# Fitting a minibinder to a Streptomyces L,D-transpeptidase

The target was an L,D-transpeptidase family protein from Streptomyces, possibly a single domain of it. Its binding site consisted mostly of loops, with aromatic side chains set among acidic ones. The binder was a helical miniprotein of 84 residues. All structures and binding effects described here were predictions from computer models, not measurements.

Target sequence: MVVYGDHRDSPDSTLVLYQKRGTLWQQSGSWPSHNGKQGWTTNHREGDERSPVGVFTLSDAGGFLEDPGTRFPYTQDDETFISPYYWDEAHWHDFDYVIAIDYNRLRGTRPDDPTRPLGQSKGGGIWLHVDHEDGTLGCVSVPESAMEYLLRTLDPKDKPVIVMGDRAHLRL

Starting binder: SKEEFLRQYRGMFKMMGPTHRRKIKKFMKEFAKKYGYGDFSEIPVDDFDLEKLLELLREIYSDPEMREKLIKALKEYFRKNPPF

Here is the predicted structure of the unmutated complex.
Amino acid sequence: MVVYGDHRDSPDSTLVLYQKRGTLWQQSGSWPSHNGKQGWTTNHREGDERSPVGVFTLSDAGGFLEDPGTRFPYTQDDETFISPYYWDEAHWHDFDYVIAIDYNRLRGTRPDDPTRPLGQSKGGGIWLHVDHEDGTLGCVSVPESAMEYLLRTLDPKDKPVIVMGDRAHLRL
Amino acid sequence: SKEEFLRQYRGMFKMMGPTHRRKIKKFMKEFAKKYGYGDFSEIPVDDFDLEKLLELLREIYSDPEMREKLIKALKEYFRKNPPF
């Protein structure tokens, strides 16, 4: 799948799922998305509010809600993946479903695993999650129906990847 | 309920990165100073871990008037500092 950031400093993007059929790549879905509220970076740092530019694997999922029928390893945890009631209402469903983006994390662990192989200063906890109608702190957010579709459709055996960045960095 | 509030706060805090944890610790220390929880406001930020935060929250939540002020302050904090 590819996340097309509108430009370097934009929180606005588009996520497009591509699936190979025979020798051709075909678009299977397209959704509006948000990324880090400060935009994109090739040198992500903890607290910079930018999404990391790059190509990352997707390996592990989880969320507040029960497994929607995914082939990913799925951790349901209604204590960890929770949005407190004093957060704005737009955030209440953020963690209904989560797919970890494999930036600065151990693959094969639950999405909230705190291990940072490149160190804490390089940030982490970069997820695909449900959209709250605004830019994120570095995650990529999509509609809840998109998260459900991705979880039901993607297969870890196919080694799915996310290519993400602003259009200039992606040379598109 | 108090226990549900503490559960939600604990989960939220554990998901936060170091920068956002430090910000909310400072916010809670300012709240403690403003409303007479001086024992907590004097704890250095680096020593003000999750267990100390939960102790403070238990004391605040036990007072209905302070509970209302805390919830209002948290709503305003997260309006200005979106969590994700």
């Amino acid at each position: 799948m590819v996340v097309y950031g509108d430009h370097r400093d934009s929180p606005d993007s588009t996520l497009v799922l591509y699936q190979k059929r025979g020798t051709l790549w075909q678009q299977s879905g397209s959704w509006p998305s948000h990324n880090g509220k400060q935009g994109w970076t090739t040198n992500h740092r903890e607290g910079d509010e930018r999404s990391p530019v790059g190509v990352f694997t997707l390996s592990d999922a989880g969320g507040f809600l029960e497994d929607p029928g995914t082939r990913f390893p799925y951790t349901q945890d209604d204590e960890t993946f929770i949005s407190p009631y004093y957060w704005d209402e737009a955030h209440w469903h953020d963690f209904d479903y989560v797919i970890a983006i494999d930036y600065n994390r151990l693959r094969g662990t639950r999405p909230d695993d705190p291990t940072r192989p490149l160190g804490q200063s390089k940030g982490g906890g970069i997820w695909l999650h449900v959209d709250h109608e605004d830019g994120t702190l570095g995650c990529v957010s999509v509609p809840e129906s998109a998260m459900e579709y991705l979880l039901r459709t993607l297969d870890p055996k196919d080694k799915p990847v996310i290519v993400m960045g602003d259009r200039a960095h992606l040379r598109l | 309920s108090k226990e549900e509030f503490l559960r939600q706060y604990r989960g939220m805090f554990k998901m936060m990165g170091p920068t956002h944890r430090r910000k909310i610790k400072k916010f809670m220390k300012e709240f403690a100073k403003k409303y007479g929880y001086g024992d907590f406001s004097e704890i250095p930020v680096d020593d003000f871990d999750l267990e100390k935060l939960l102790e403070l929250l238990r004391e605040i939540y036990s007072d209905p008037e302070m509970r209302e002020k805390l919830i209002k302050a948290l709503k305003e904090y997260f309006r200005k500092n979106p969590p994700f």

Each round applied one or two substitutions to the best design so far and compared the result with it.

## The first two helices

Round 1 combined F5P in helix 1 with G17A in the following loop, and computed binding stayed about level. The binder's F5 had rested against target Y85 and Y86, whereas proline made no lasting contact. Meanwhile, A17 settled against target E46, which glycine had only grazed. Binder R7 gained a salt bridge to target D78, and binder Q8 and Y9 reached target Y85 and Y86, respectively. These gains may have offset the missing ring. The starting design was retained.

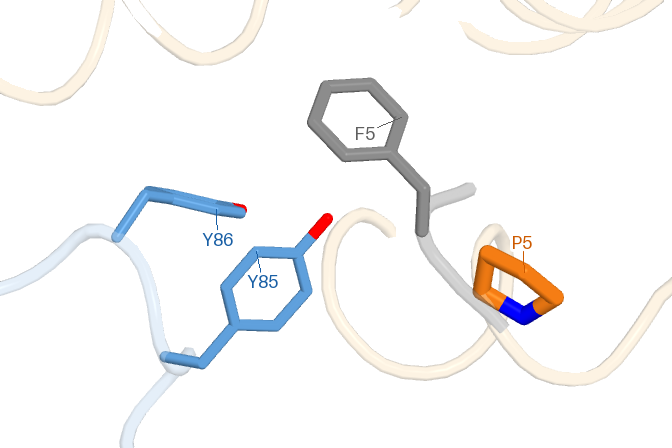
The binder's F5P substitution beside target Y85 and Y86, with the old side chain in gray, the new one in orange and target residues in blue. Throughout, dashed lines are the polar contacts of just the one model drawn; the discussion ignores those that don't recur across predictions.

In round 2, H20E in helix 2 left predicted binding essentially unchanged. Like histidine, the glutamate lay against target L137, but it also brought a negative charge near target E46. Any repulsion there apparently cost little overall. The substitution was not kept.

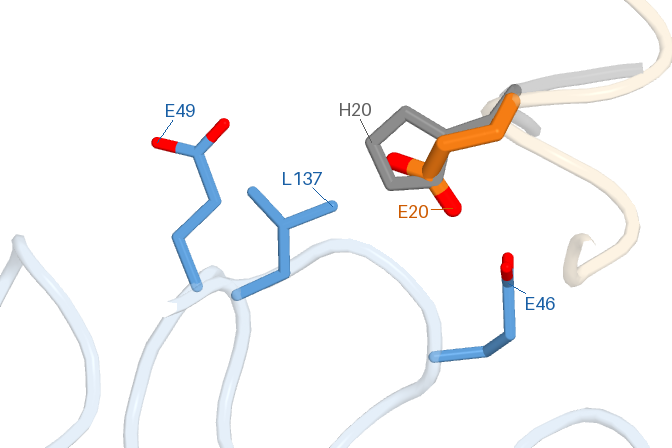
H20E with target E46, E49 and L137.

## The aromatic patch and the acidic loop

Round 3 tested P83Y in the binder's C-terminal loop, which was predicted to impair binding. Proline had nestled against target W87 and H91; with tyrosine, the binder could not be placed reliably. Proline's compact ring and restricted backbone may have suited this spot, although the uncertain model could not establish why.

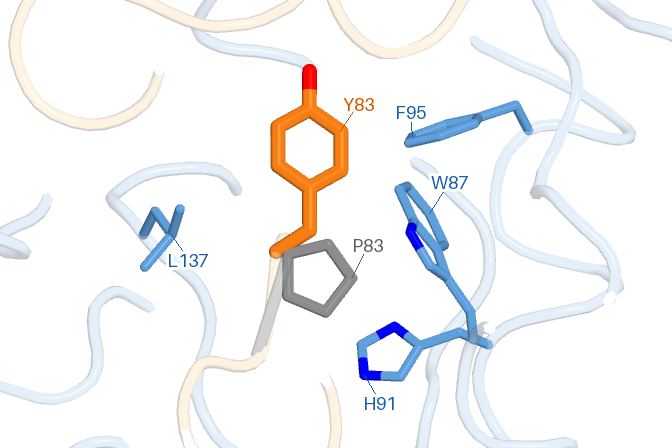
P83Y with target W87, H91, F95 and L137.

With M15E in round 4, computed binding fell sharply. Methionine had extended from helix 1 onto target F95 and W127, and the variant yielded no trustworthy binding arrangement. A carboxylate is costly to strip of water, and these aromatic rings would probably have offered little in return.

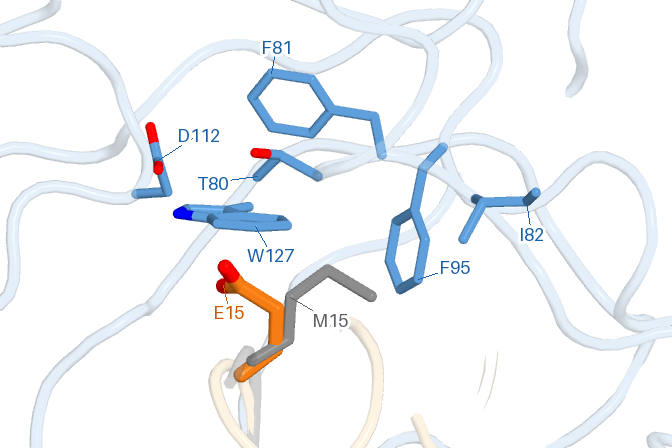
M15E with target T80, F81, I82, F95, D112 and W127.

Round 5 paired M15I with P44D and was predicted to improve binding. Isoleucine preserved the contacts with target F95 and W127, while binder position 44, in a loop, had no persistent target contact before or after. Binder R7 also formed a salt bridge with target D78. A branched, less flexible hydrophobic side chain plausibly suited the aromatic surface, but the two substitutions were not tested separately. Both were carried into the new best design so far.

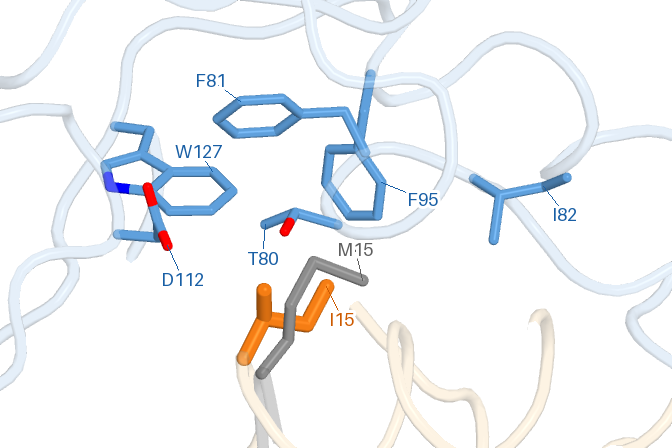
M15I with target T80, F81, I82, F95, D112 and W127.

G11Q, in round 6, made no appreciable difference to computed binding. Glutamine reached from helix 1 to target E79 and T80, which glycine had scarcely met, and binder P18 and F84 picked up target Q120 and H129, respectively. However, binder R7 lost its salt bridge and backbone hydrogen bond to target D78, and binder Q8 left target P84. This looked like an even trade, and G11 stayed.

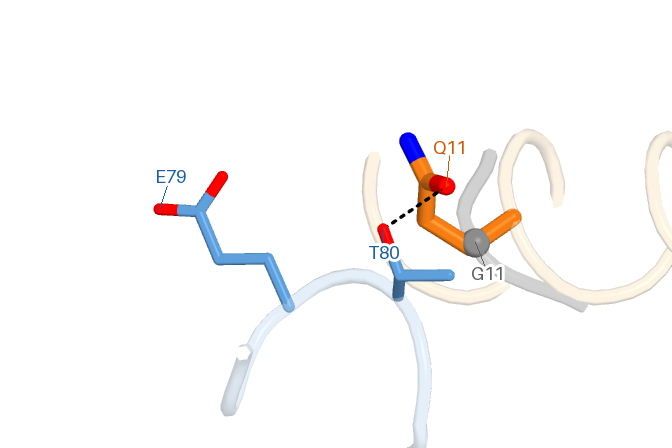
G11Q with target E79 and T80.

Round 7 introduced I15V and L74F, and computed binding went down. The shorter valine retained target W127 and touched T80, but no longer reached F95. In binder helix 5, phenylalanine met target Y86 just as leucine had. Losing F95 was a plausible cause, though the bulkier ring at position 74 could also have contributed. Neither substitution was kept.

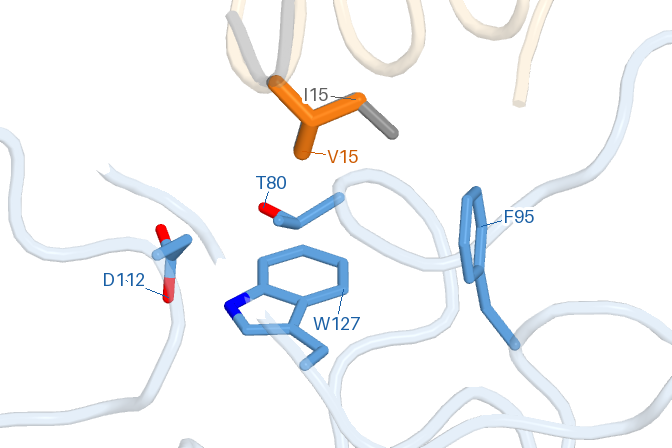
I15V with target T80, F95, D112 and W127.

The combination of I15L and F84Y in round 8 was predicted to impair binding. Leucine maintained target F95 and W127 and added T80. At the binder's C terminus, tyrosine preserved phenylalanine's contacts with target W87, F95 and C139, along with the backbone hydrogen bond to H132. The loss was elsewhere, in the salt bridge from binder R7 to target D78. Leucine's different branching or tyrosine's hydroxyl might have disturbed the fit, but the pair could not distinguish them.

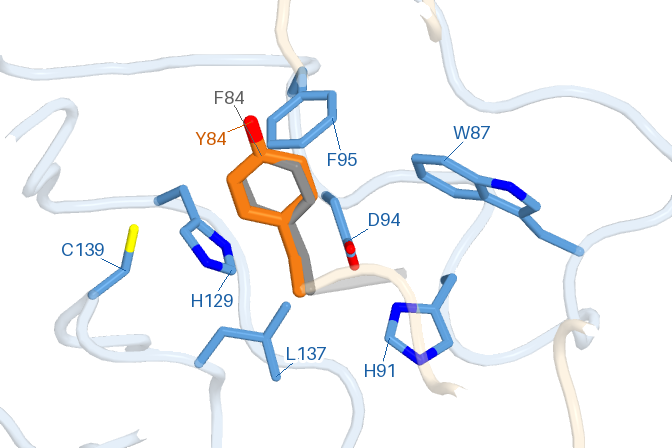
F84Y with target W87, H91, D94, F95, H129, L137 and C139.

## Helix 1 along the tyrosine loop

Computed binding dropped in round 9 with F5M and I24L. Methionine did not reproduce the ring's contacts with target Y85 and Y86, and position 24 in helix 2 engaged the target with neither side chain. Binder Y9 moved against target Y86, but binder R7 and Q8 lost their hydrogen bonds to the backbones of target D78 and Y85, respectively. Since round 1 had tolerated losing F5, those hydrogen bonds or the second substitution may have mattered as much as the ring.

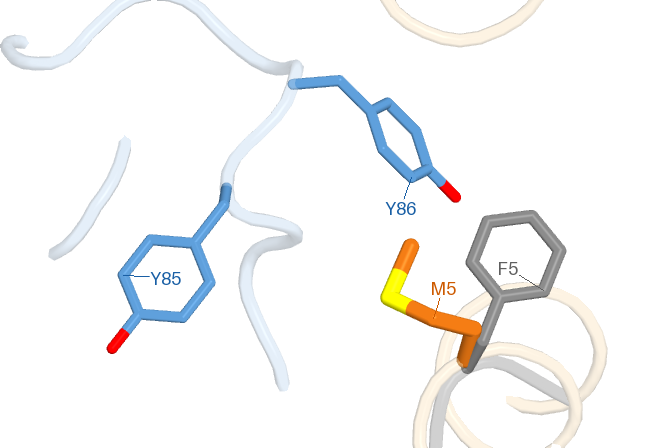
F5M with target Y85 and Y86.

Round 10 tried M12Y, which was predicted to impair binding severely. Methionine in helix 1 had fitted among target P84, Y86 and W87; tyrosine kept P84 and W87 but lost Y86. That loss alone hardly explained so large an effect. More likely, a flexible chain could follow this surface where a broad, rigid ring could not.

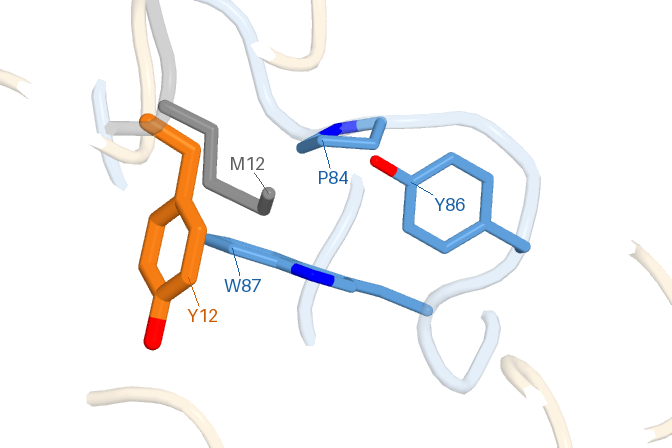
M12Y with target P84, Y86 and W87.

F5G and R10H together lowered computed binding in round 11. Glycine gave up target Y85 and Y86, while histidine replaced arginine's salt bridge to target E79 with a hydrogen bond. New contacts from binder Q8 to target Y85 and binder K14 to target T80 apparently did not compensate. Glycine can destabilize a helix, and histidine is mostly uncharged at neutral pH, so either could have contributed. The pair was discarded.

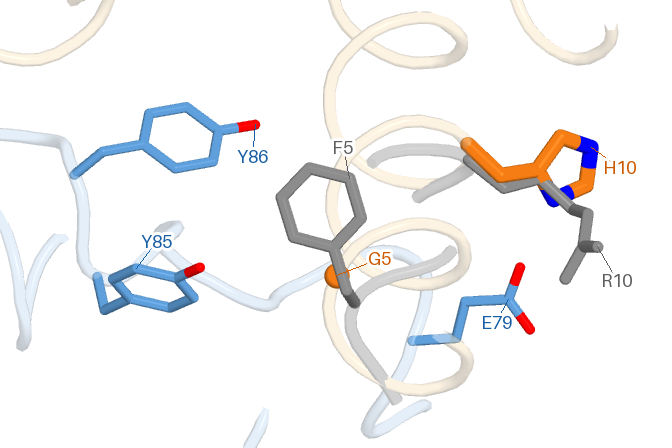
F5G and R10H with target E79, Y85 and Y86.

In round 12, Y9F with S62K raised computed binding. Position 9 in helix 1 only brushed target Y86 with either ring, and position 62 in helix 4 made no sustained target contact. The contacts therefore did not explain the gain. An effect on the binder's own fold was possible, but neither substitution could be credited alone. This became the best design so far.

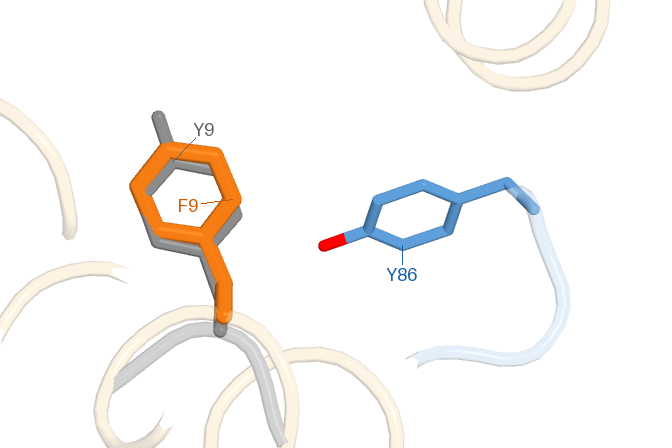
Y9F with target Y86.

## Helix 2 and the binder's C terminus

Round 13 returned to H20E, now on the updated binder, and it was predicted to improve binding. Glutamate again preserved the contact with target L137, this time lying near the like charge of target E49. Binder T19 gained target G47, while binder R7 and R10 lost salt bridges to target E79. Those charge changes did not account for an improvement, though helix 2 may have seated a little differently. Given the neutral result in round 2, the benefit seemed to depend on the rest of the binder. E20 was carried forward.

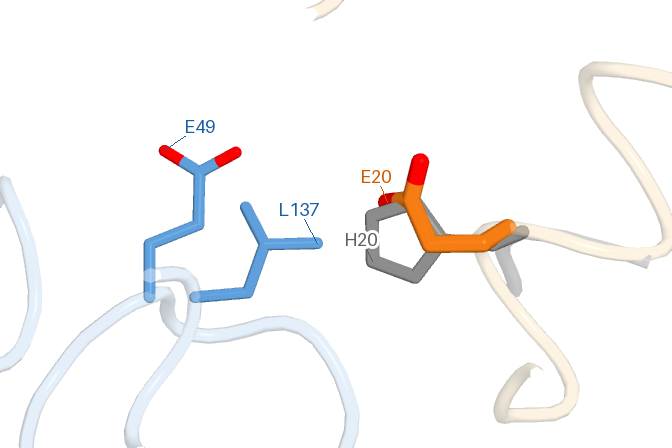
H20E with target E49 and L137.

With I24F and F84H in round 14, computed binding went down. Position 24 still made no stable target contact. Histidine at position 84 kept target F95, met W127 and C139, and lost W87; its backbone hydrogen-bonded to the backbone of target L137 instead of to H132. Binder F5 also lost target Y85, while binder M12 regained target Y86 and binder K14 formed a salt bridge with target E79. The displaced terminus was a reasonable suspect, but I24F clouded the interpretation.

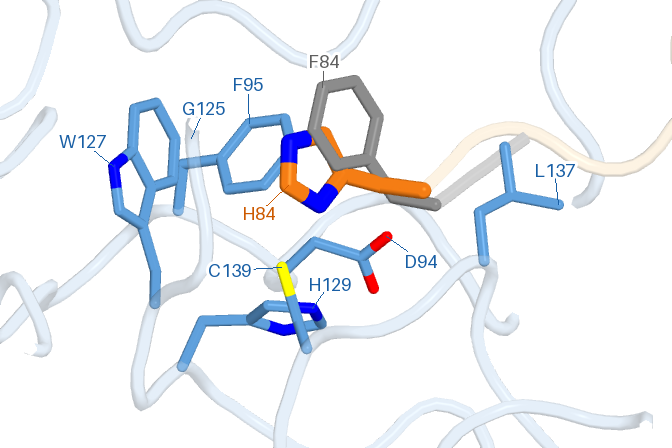
F84H, from the design also carrying I24F, with target D94, F95, G125, W127, H129, L137 and C139.

Round 15 tested F84H alone, and this too was predicted to impair binding. Histidine retained target F95 and the backbone hydrogen bond to H132, but again lost W87. Elsewhere, binder M12 contacted target Y86, and binder E20 lay near target E46 rather than E49. Both histidine variants thus lacked the W87 contact, suggesting that a smaller, more polar ring was a poor match for this aromatic patch. F84 stayed.

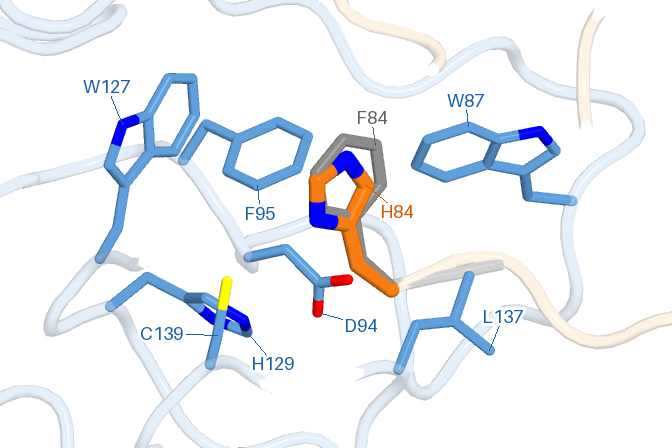
F84H alone with target W87, D94, F95, W127, H129, L137 and C139.

## The whole interface

The best design overall came from round 13 and carried Y9F, M15I, H20E, P44D and S62K. Its predicted binding was far better than that of the starting design, and its interface was modelled with confidence.

Final binder: SKEEFLRQFRGMFKIMGPTERRKIKKFMKEFAKKYGYGDFSEIDVDDFDLEKLLELLREIYKDPEMREKLIKALKEYFRKNPPF

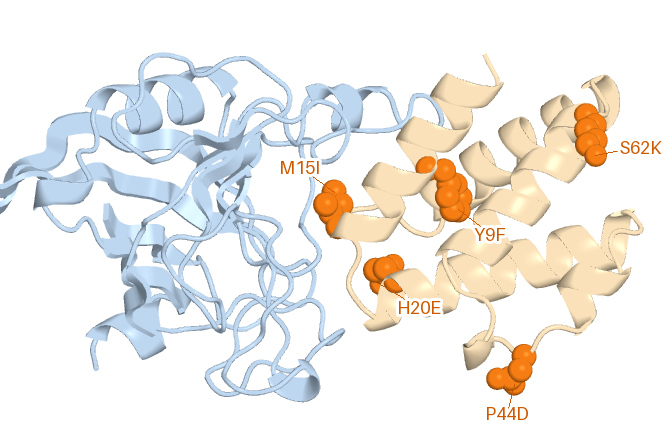
The final complex, with the target in pale blue, the binder in pale orange and side chains that differ from the start as orange spheres.

The predictions favored closely fitting nonpolar side chains against the target's aromatic residues: flexible methionine at binder position 12 against target P84 and W87, isoleucine at 15 against F95 and W127, proline at 83 against W87 and H91, and phenylalanine at 84 against W87 and F95. Binder F5, I71, L74, K75 and F78 covered target Y85 and Y86, although F5 was dispensable in one combination.

Around this core, the favored model paired binder R7 with target D78, and hydrogen-bonded binder Q8 to the backbone of target Y85, binder T19 to target E46, and the binder's F84 backbone to target H132. Glutamate at binder position 20 was neutral or helpful beside target L137, despite nearby acids.

The predictions argued most strongly against glutamate at binder position 15 and tyrosine at 12, and also against tyrosine at 83 and histidine at 84. Valine or leucine at 15 and tyrosine at 84 were disfavored with less certainty, having been tested only alongside another substitution.